Side-chain preferences of a nanobody modelled against SarZ

The binder covers a surface of helices and adjoining loops on the HTH-type transcriptional regulator SarZ from Cytophagales, where hydrophobic side chains lie among polar and charged ones. It is a 112-residue nanobody with the usual three binding loops, CDR1 to CDR3. All structures and outcomes here are computed from models of the interface rather than measured.

Target sequence: MTNLKEDPGFQFYVASRLISQAYREPLEELGLTYPQYLVMLVLWEKDGQMVSQIGEKLQLDSGTLTPLLKRLESVNLVKRVRSEVDERKVEIELTYPGKSLQSKAQHITEKINGFFNTWDEKQFNQLNLFMEKLINDFKPNLK

Starting binder: EVQLVESGGGLVQAGGSLRLSCVASGITLKGRIMAWYRQPPGNERDWVATIVFDVTDYADSVKGRFTVSRDNAKNTLYLQMNSLEPEDTATYYCWDLRTDIWGQGTLVTVSS

Folding the sequences together gives this model.
């Protein structure tokens, strides 16, 4: 019998499920799925990126990312624009509605941050460092 | 069951006006990211308008003539079409981003 409370895999599964649940209502109010929201976050930080750059930041392959971008383009939240530097490259840019959505999304960040109210800055930074190490250790071995 | 049902299409002379309705059931339209599309006979679906909360945006071909609005109490999305031209002839669809649900469409025919 496995001691689940000492199993990091189970603990991450539970934590991931609970965090996803916390996003559910705010994302429904915003009108986006979580993957769509992540794409928007990347573009709100830096507009005008290639599909490959967005995929790298989100750690998503093109097979997953292309349908997400197509859906966002279909409602005119993003558009595809040929790069001024290299016309063979297509960049994803925010439209005016896409830019305007950022202010409505602000409350999601606030809501999620509220679940960390009992955490001080040092604890939160240590969590991020452990997560980065975990991601880096697993990523090269799961091609 | 989630459904979007468009209505209000018909035959109208050039320069005329129509208001299309999209009534939702099974979902609440408040705050949803929605779009109007149209499909001219024998052509692909073209984007017409998007509504994101209070923000609207329109295809260049319809700016100034079409207005999208939402009545949350009636759970209905509207497309007010003014100064209609024969080129506006199409089947008009409403679409919800989150559910990826389309309505059945309503035909608008603009005669010269």
């Amino acid at each position: 019998m496995t001691n689940l409370k000492e199993d990091p895999g189970f603990q991450f599964y539970v934590a991931s499920r609970l965090i996803s649940q916390a996003y559910r209502e705010p994302l429904e109010e915003l009108g986006l799925t979580y993957p769509q929201y992540l794409v928007m976050l990347v573009l709100w930080e830096k507009d005008g990126q290639m599909v490959s750059q967005i995929g790298e930041k989100l750690q998503l392959d093109s097979g997953t990312l292309t349908p997400l971008l197509k859906r966002l383009e279909s409602v005119n939240l993003v558009k595809r624009v040929r790069s001024e530097v290299d016309e063979r490259k297509v960049e994803i840019e925010l439209t005016y509605p896409g830019k305007s959505l950022q202010s409505k999304a602000q409350h999601i960040t606030e809501k999620i941050n509220g679940f960390f109210n009992t955490w001080d800055e040092k604890q939160f930074n240590q969590l991020n460092l452990f997560m980065e190490k975990l991601i880096n250790d697993f990523k090269p071995n799961l091609k | 069951e989630v459904q979007l049902v468009e209505s209000g299409g018909g035959l109208v002379q050039a320069g005329g006006s129509l208001r299309l309705s999209c009534v939702a059931s099974g979902i609440t339209l408040k705050g949803r990211i929605m779009a109007w599309y149209r499909q001219p006979p024998g052509n692909e679906r073209d984007w017409v308008a998007t509504i994101v909360f209070d923000v609207t945006d329109y295809a260049d071909s319809v700016k100034g003539r079409f207005t999208v609005s939402r009545d949350n109490a009636k759970n209905t999305l509207y497309l007010q079409m003014n100064s209609l031209e024969p080129e506006d002839t199409a089947t008009y669809y409403c679409w919800d981003l989150r559910t990826d649900i389309w309505g059945q469409g309503t035909l608008v025919t603009v005669s010269s």

Numbering runs sequentially along each chain, not by an antibody scheme, and residues are the binder's unless assigned to the target. Each variant is compared with its parent, the best design so far.

The binder is altered by V52->L/T99->N, and its predicted grip is greatly loosened. In the parent, V52 rests against target P97 and L101, while T99 only grazes target R71. The variant cannot be placed reliably. A longer leucine may crowd the CDR2 contact, though neither edit is tested alone.

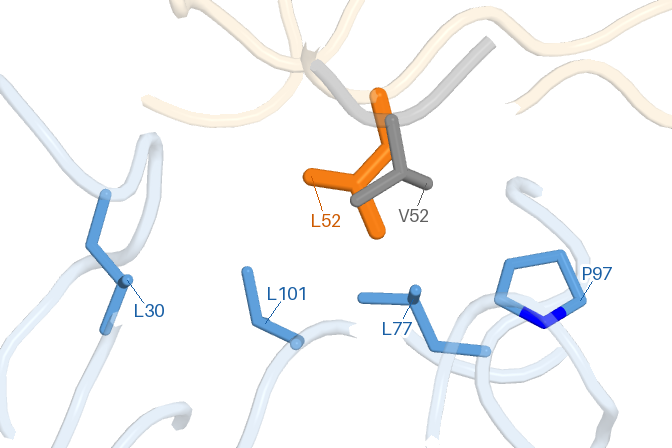
V52->L near target P97 and L101, with the old side chain gray, the new one orange and target residues blue. Each close-up shows one of several predicted models, with close polar atoms joined by dashes; only those that persist from model to model count as bonds in the text.

Against the parent, the F53->N/L97->I/D100->N variant loses heavily on predicted affinity. F53 lies against target L30, L101 and K104, L97 meets target R71 and V75, and D100 forms a salt bridge with that arginine. No dependable pose emerges, plausibly because an aromatic contact and a charge pair are removed together.

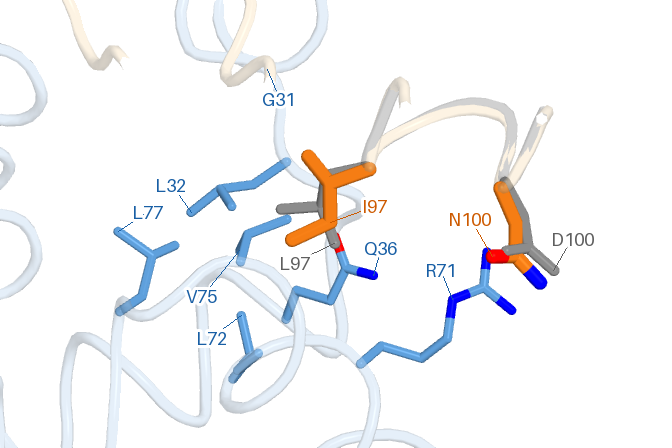
L97->I/D100->N overlaid on the parent's pose, near target R71 and V75.

Modelled affinity following V52->I/L97->E/T99->Q decreases sharply. Glutamate puts a charge where L97 touches target V75, and the nearby target R71 may not repay the cost of burying it. Isoleucine also adds bulk beside target P97. The new contacts are uncertain.

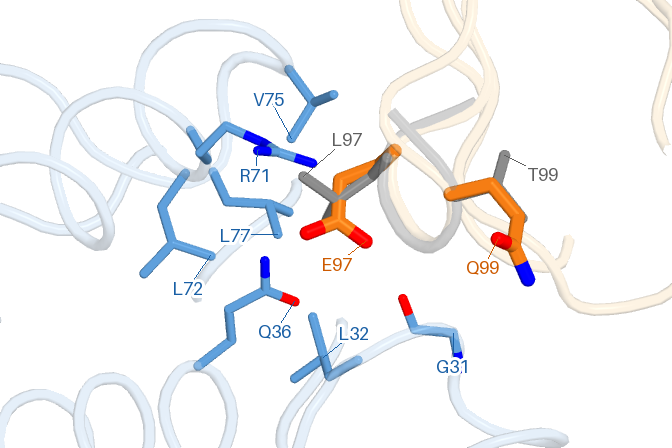
L97->E/T99->Q overlaid on the parent's pose, near target L32, R71 and V75.

What R98->S/D100->E produces is weaker predicted binding. R98 hydrogen-bonds to the backbone of target L27 and lies along target E28 and G31, a reach serine lacks. Glutamate keeps the charge that pairs with target R71 but extends it farther. Either change could matter, and the model settles on no clear arrangement.

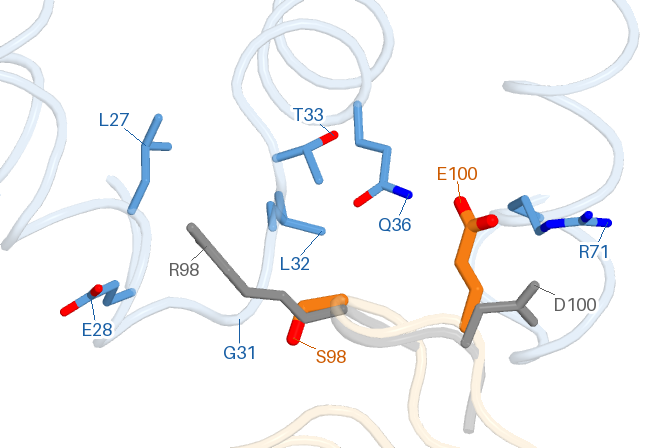
R98->S/D100->E with target L27, E28, G31 and R71.

With R32->L/V55->E/R98->I, the computed grip becomes much looser. R32 only brushes target E28, whereas V55 sits against target Y96 and S100. Isoleucine cannot reproduce the side-chain hydrogen bonding of R98, and losing both arginines may make the acidic target E28 a poorer neighbour. The variant's placement is unresolved, and the starting design remains the parent.

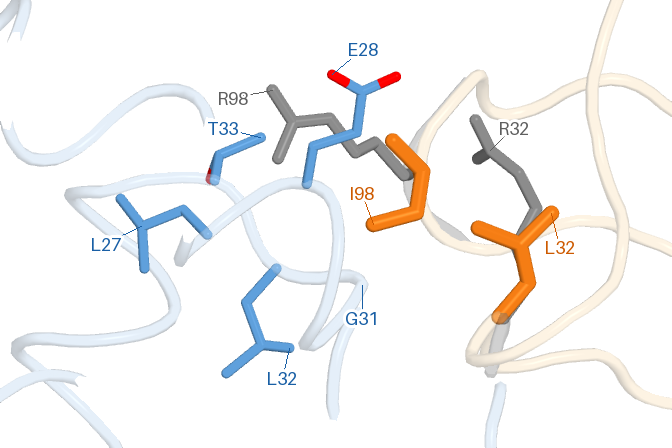
R32->L/R98->I overlaid on the parent's pose, near target L27, E28 and G31.

The R32->K/V55->T/L97->W variant wins on predicted affinity. Where leucine meets only target R71 and V75, W97 also reaches target L32, Q36, L72 and L77, and it hydrogen-bonds with target R71 and S74. T55 keeps valine's branched shape and its contacts, adding target P97 and a hydrogen bond to target S100. K32 has no stable partner, and I33 loses contact with target L32, L77 and L101.

The broad indole ring probably fills this largely hydrophobic patch better than leucine, while threonine's hydroxyl suits the serine opposite, but their contributions cannot be separated. All three edits are carried forward.

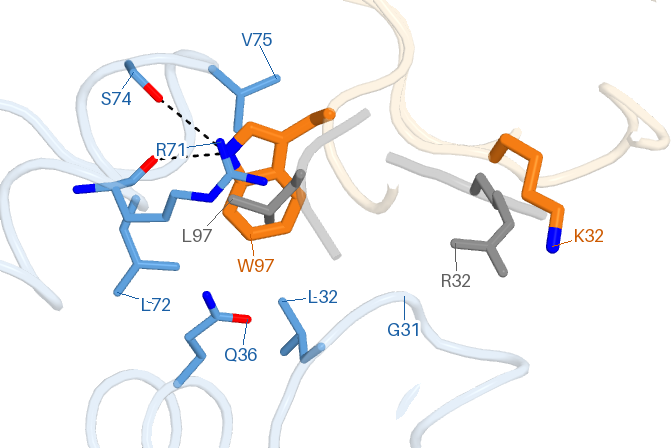
R32->K/L97->W with target L32, Q36, R71, L72, S74 and V75.

Following F53->L/D57->S/R98->V, expected affinity falls steeply. In the parent, F53 contacts target L101 and K104, D57 hydrogen-bonds to target N76, and R98 touches target G31. Leucine may cover less of the target helix than the flat phenyl ring, although no trustworthy pose is available to show it.

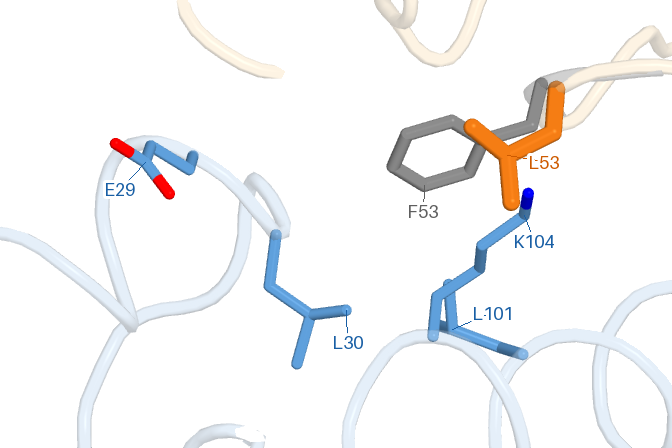
F53->L overlaid on the parent's pose, near target L30, L101 and K104.

D57->S/R98->V/T99->N produces tighter predicted binding. S57 preserves the hydrogen bond to target N76 and the contact with target P97, V98 still touches target G31, and position 99 still has no lasting contact. W95 loses target V75 and W97 loses target L77, so the contacts do not explain the gain. All three edits are kept. Two of them also occur in the preceding variant, which points to F53->L as the likely liability there.

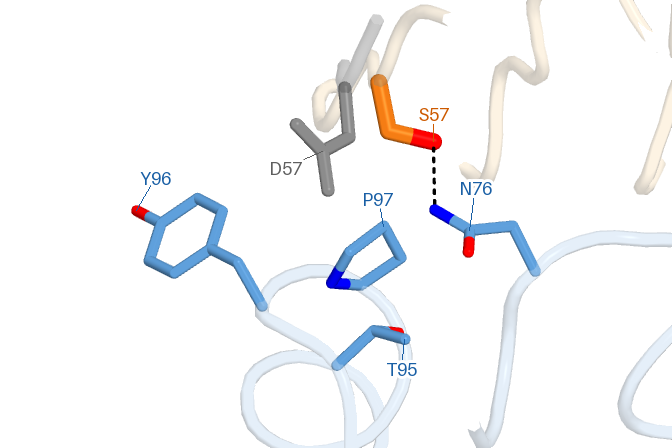
D57->S with target N76 and P97.

The binder is altered by I33->T/T55->Y/D100->S, and its modelled grip slackens greatly. I33 packs against target G31 and V75, T55 fits against target Y96, P97 and S100, and D100 now only skims target R71. The new geometry is undetermined, but threonine offers less hydrophobic surface at 33, and tyrosine may be too large at 55.

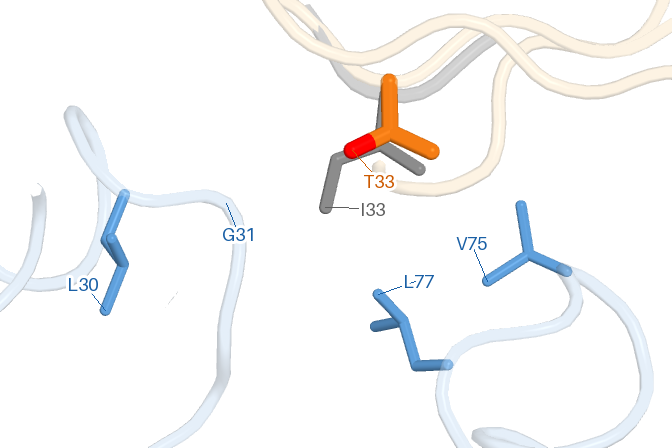
I33->T overlaid on the parent's pose, near target G31 and V75.

Against the parent, I33->W/V52->R/T55->S loses by a wide margin on computed affinity. The compact side chains facing target V75 and P97 give way to a bulky ring and a long charged chain, while serine drops the methyl group of T55. Crowding is a reasonable guess for a variant that finds no convincing fit.

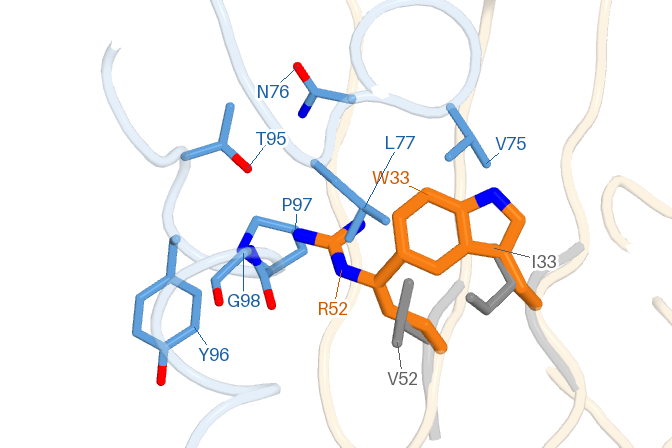
I33->W/V52->R overlaid on the parent's pose, near target V75, L77 and P97.

Predicted affinity following I33->N/A35->F/F53->H decreases greatly. Asparagine and histidine bring polarity to hydrophobic contacts, at target V75 and at target L30 and L101 respectively. Phenylalanine needs far more room than A35, which just reaches target V75. Any of these could contribute, and the binding mode is unclear.

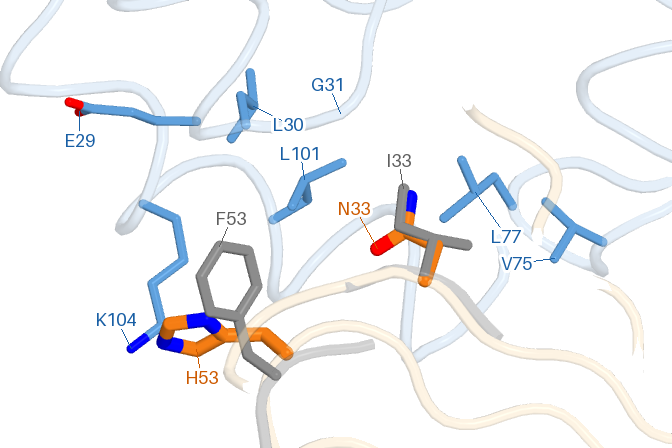
I33->N/F53->H overlaid on the parent's pose, near target L30, V75 and L101.

What L29->F/K30->S produces is tighter modelled binding. Neither CDR1 position holds a consistent target contact before or after, but D100 regains its salt bridge with target R71. The effect is presumably indirect, perhaps through loop shape or the removal of a positive charge. Both edits pass into the parent.

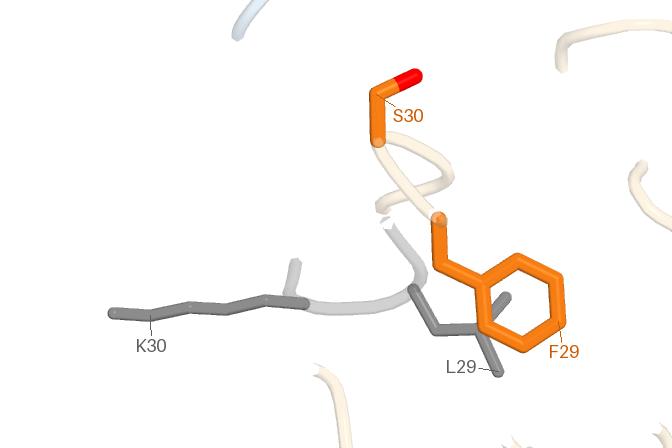
L29->F/K30->S, with no target residue close enough to be drawn.

After W95->N/V98->T, the predicted grip stays about as it was. N95 gives up the tryptophan's contact with target S74, while T98 keeps valine's contact with target G31 and adds a hydrogen bond to its backbone. Elsewhere, W97 gains target L77 and V52 loses target P97. The gains and losses appear to cancel, and the parent is retained.

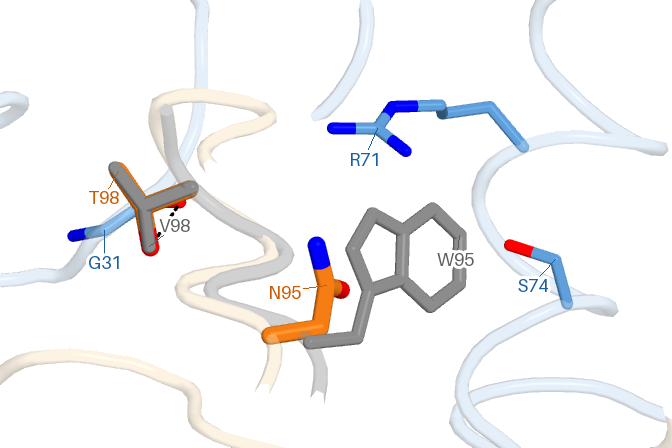
W95->N/V98->T with target G31, R71 and S74.

The D54->Y/T55->L/D100->E variant loses heavily on expected affinity. D54 has no regular target partner, but leucine removes the hydroxyl that T55 offers target S100, and glutamate lengthens the side chain paired with target R71. Both polar contacts may suffer, though the modelled complex is too uncertain to confirm this.

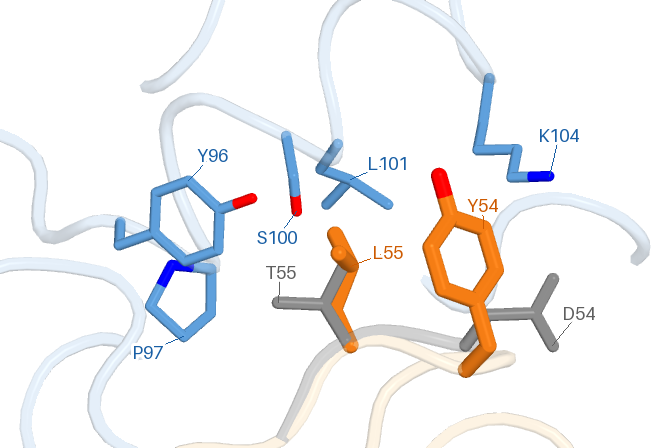
D54->Y/T55->L overlaid on the parent's pose, near target Y96, P97 and S100.

Computed affinity following K32->D/D54->N/V98->S drops sharply. In this parent, K32 lies against target E29, so aspartate would bring like charges together. Serine also offers target G31 less surface than V98 does. Without a reliable pose, repulsion and lost packing remain inferences.

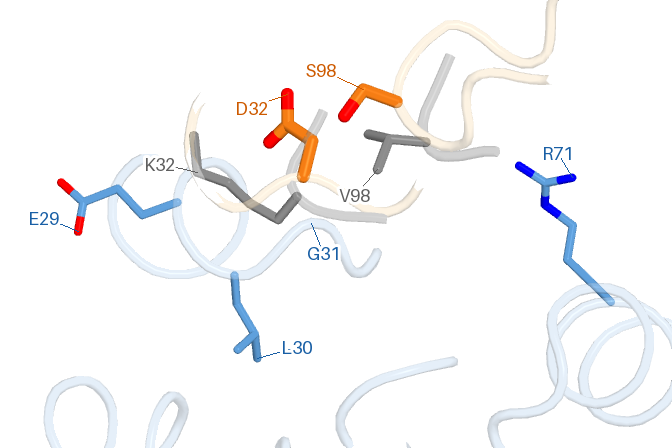
K32->D/V98->S overlaid on the parent's pose, near target E29 and G31.

F53->H/T55->W/W97->Y produces far weaker predicted binding. Histidine is more polar than the ring facing target L30 and L101, tryptophan is much larger than the threonine beside target S100, and tyrosine may not span the patch from target L32 to S74 as W97 does. The resulting contacts cannot be assigned.

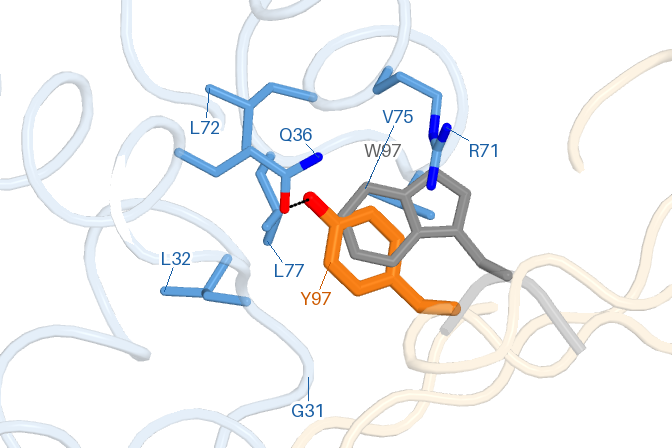
W97->Y with target L32, Q36, R71, L72 and V75.

The binder is altered by S57->R/V98->I, and its expected grip is much loosened. Aspartate and serine, both short, each hydrogen-bond to target N76 from position 57, whereas arginine may overshoot. Isoleucine adds bulk against target G31. With no well-defined complex, neither edit can be singled out.

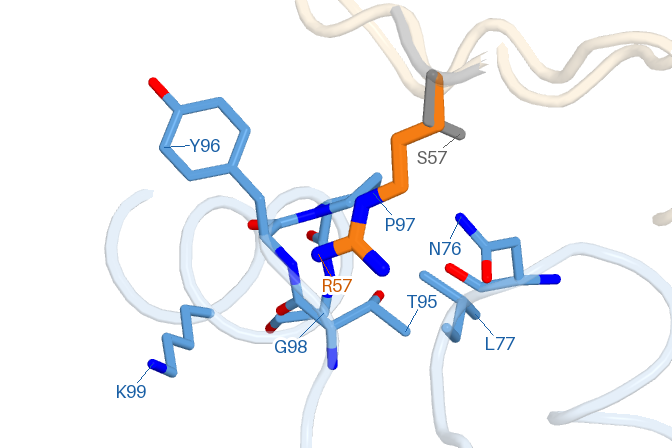
S57->R overlaid on the parent's pose, near target N76 and P97.

Against the parent, I33->A/T50->I/D54->V falls far behind on predicted affinity. I33 and T50 both touch target V75, and T50 also hydrogen-bonds to its backbone. Alanine shortens one side chain and isoleucine removes the other's hydroxyl, probably weakening the hold on that valine. An indirect effect from position 54 is also possible, and the pose is in doubt.

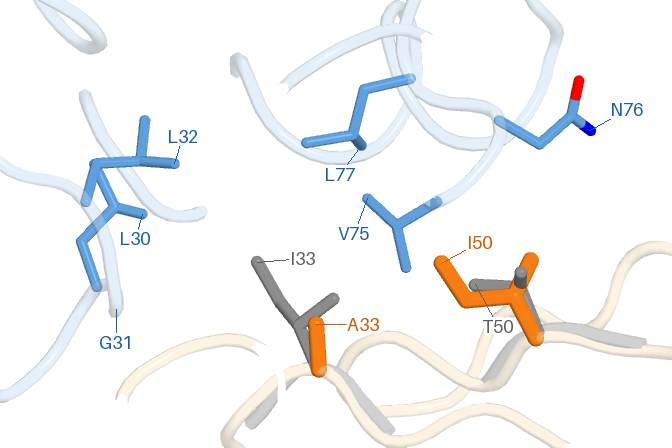
I33->A/T50->I overlaid on the parent's pose, near target V75, N76 and L77.

The best design carries L29->F/K30->S/R32->K/V55->T/D57->S/L97->W/R98->V/T99->N. It is predicted to bind far better than the start, and its interface is modelled with confidence.

Final binder: EVQLVESGGGLVQAGGSLRLSCVASGITFSGKIMAWYRQPPGNERDWVATIVFDTTSYADSVKGRFTVSRDNAKNTLYLQMNSLEPEDTATYYCWDWVNDIWGQGTLVTVSS

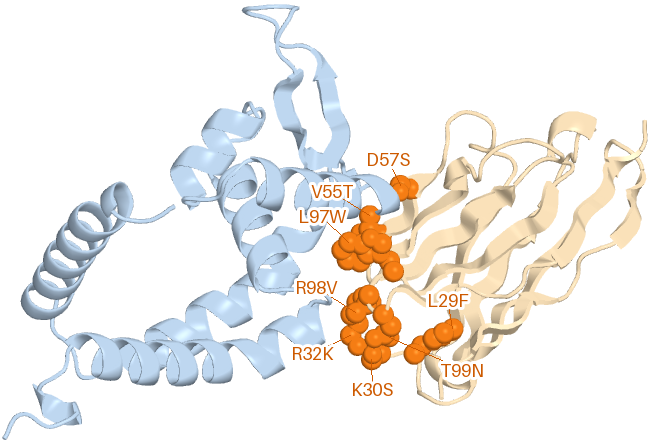
The final complex, with the target pale blue, the binder pale orange and side chains that differ from the start as orange spheres.

The predictions favor aromatic side chains on two patches of SarZ: W97 against target L32, Q36, R71, L72 and V75, and F53 against target L30, L101 and K104. Between them, they favor the compact hydrophobic I33 and V52, facing target V75 and P97. Small hydroxyl-bearing residues suit the neighbouring polar groups, with T50 bonding to the backbone of target V75, T55 to target S100 and S57 to target N76. Framework Y37 and W47 add contacts at target S74 and N76, and D100 and K32 complement the charges of target R71 and E29. Valine or threonine appears acceptable at 98, and F29 and S30 together seem to help from outside the interface.

The models disfavor variants with extra bulk at 35, 52, 55 or 57, smaller or more polar replacements for F53 or W97, a different size or polarity at 33, an acid at 32, or replacements for T50 or D100. Because edits always come in combination, these are inferred preferences rather than isolated effects.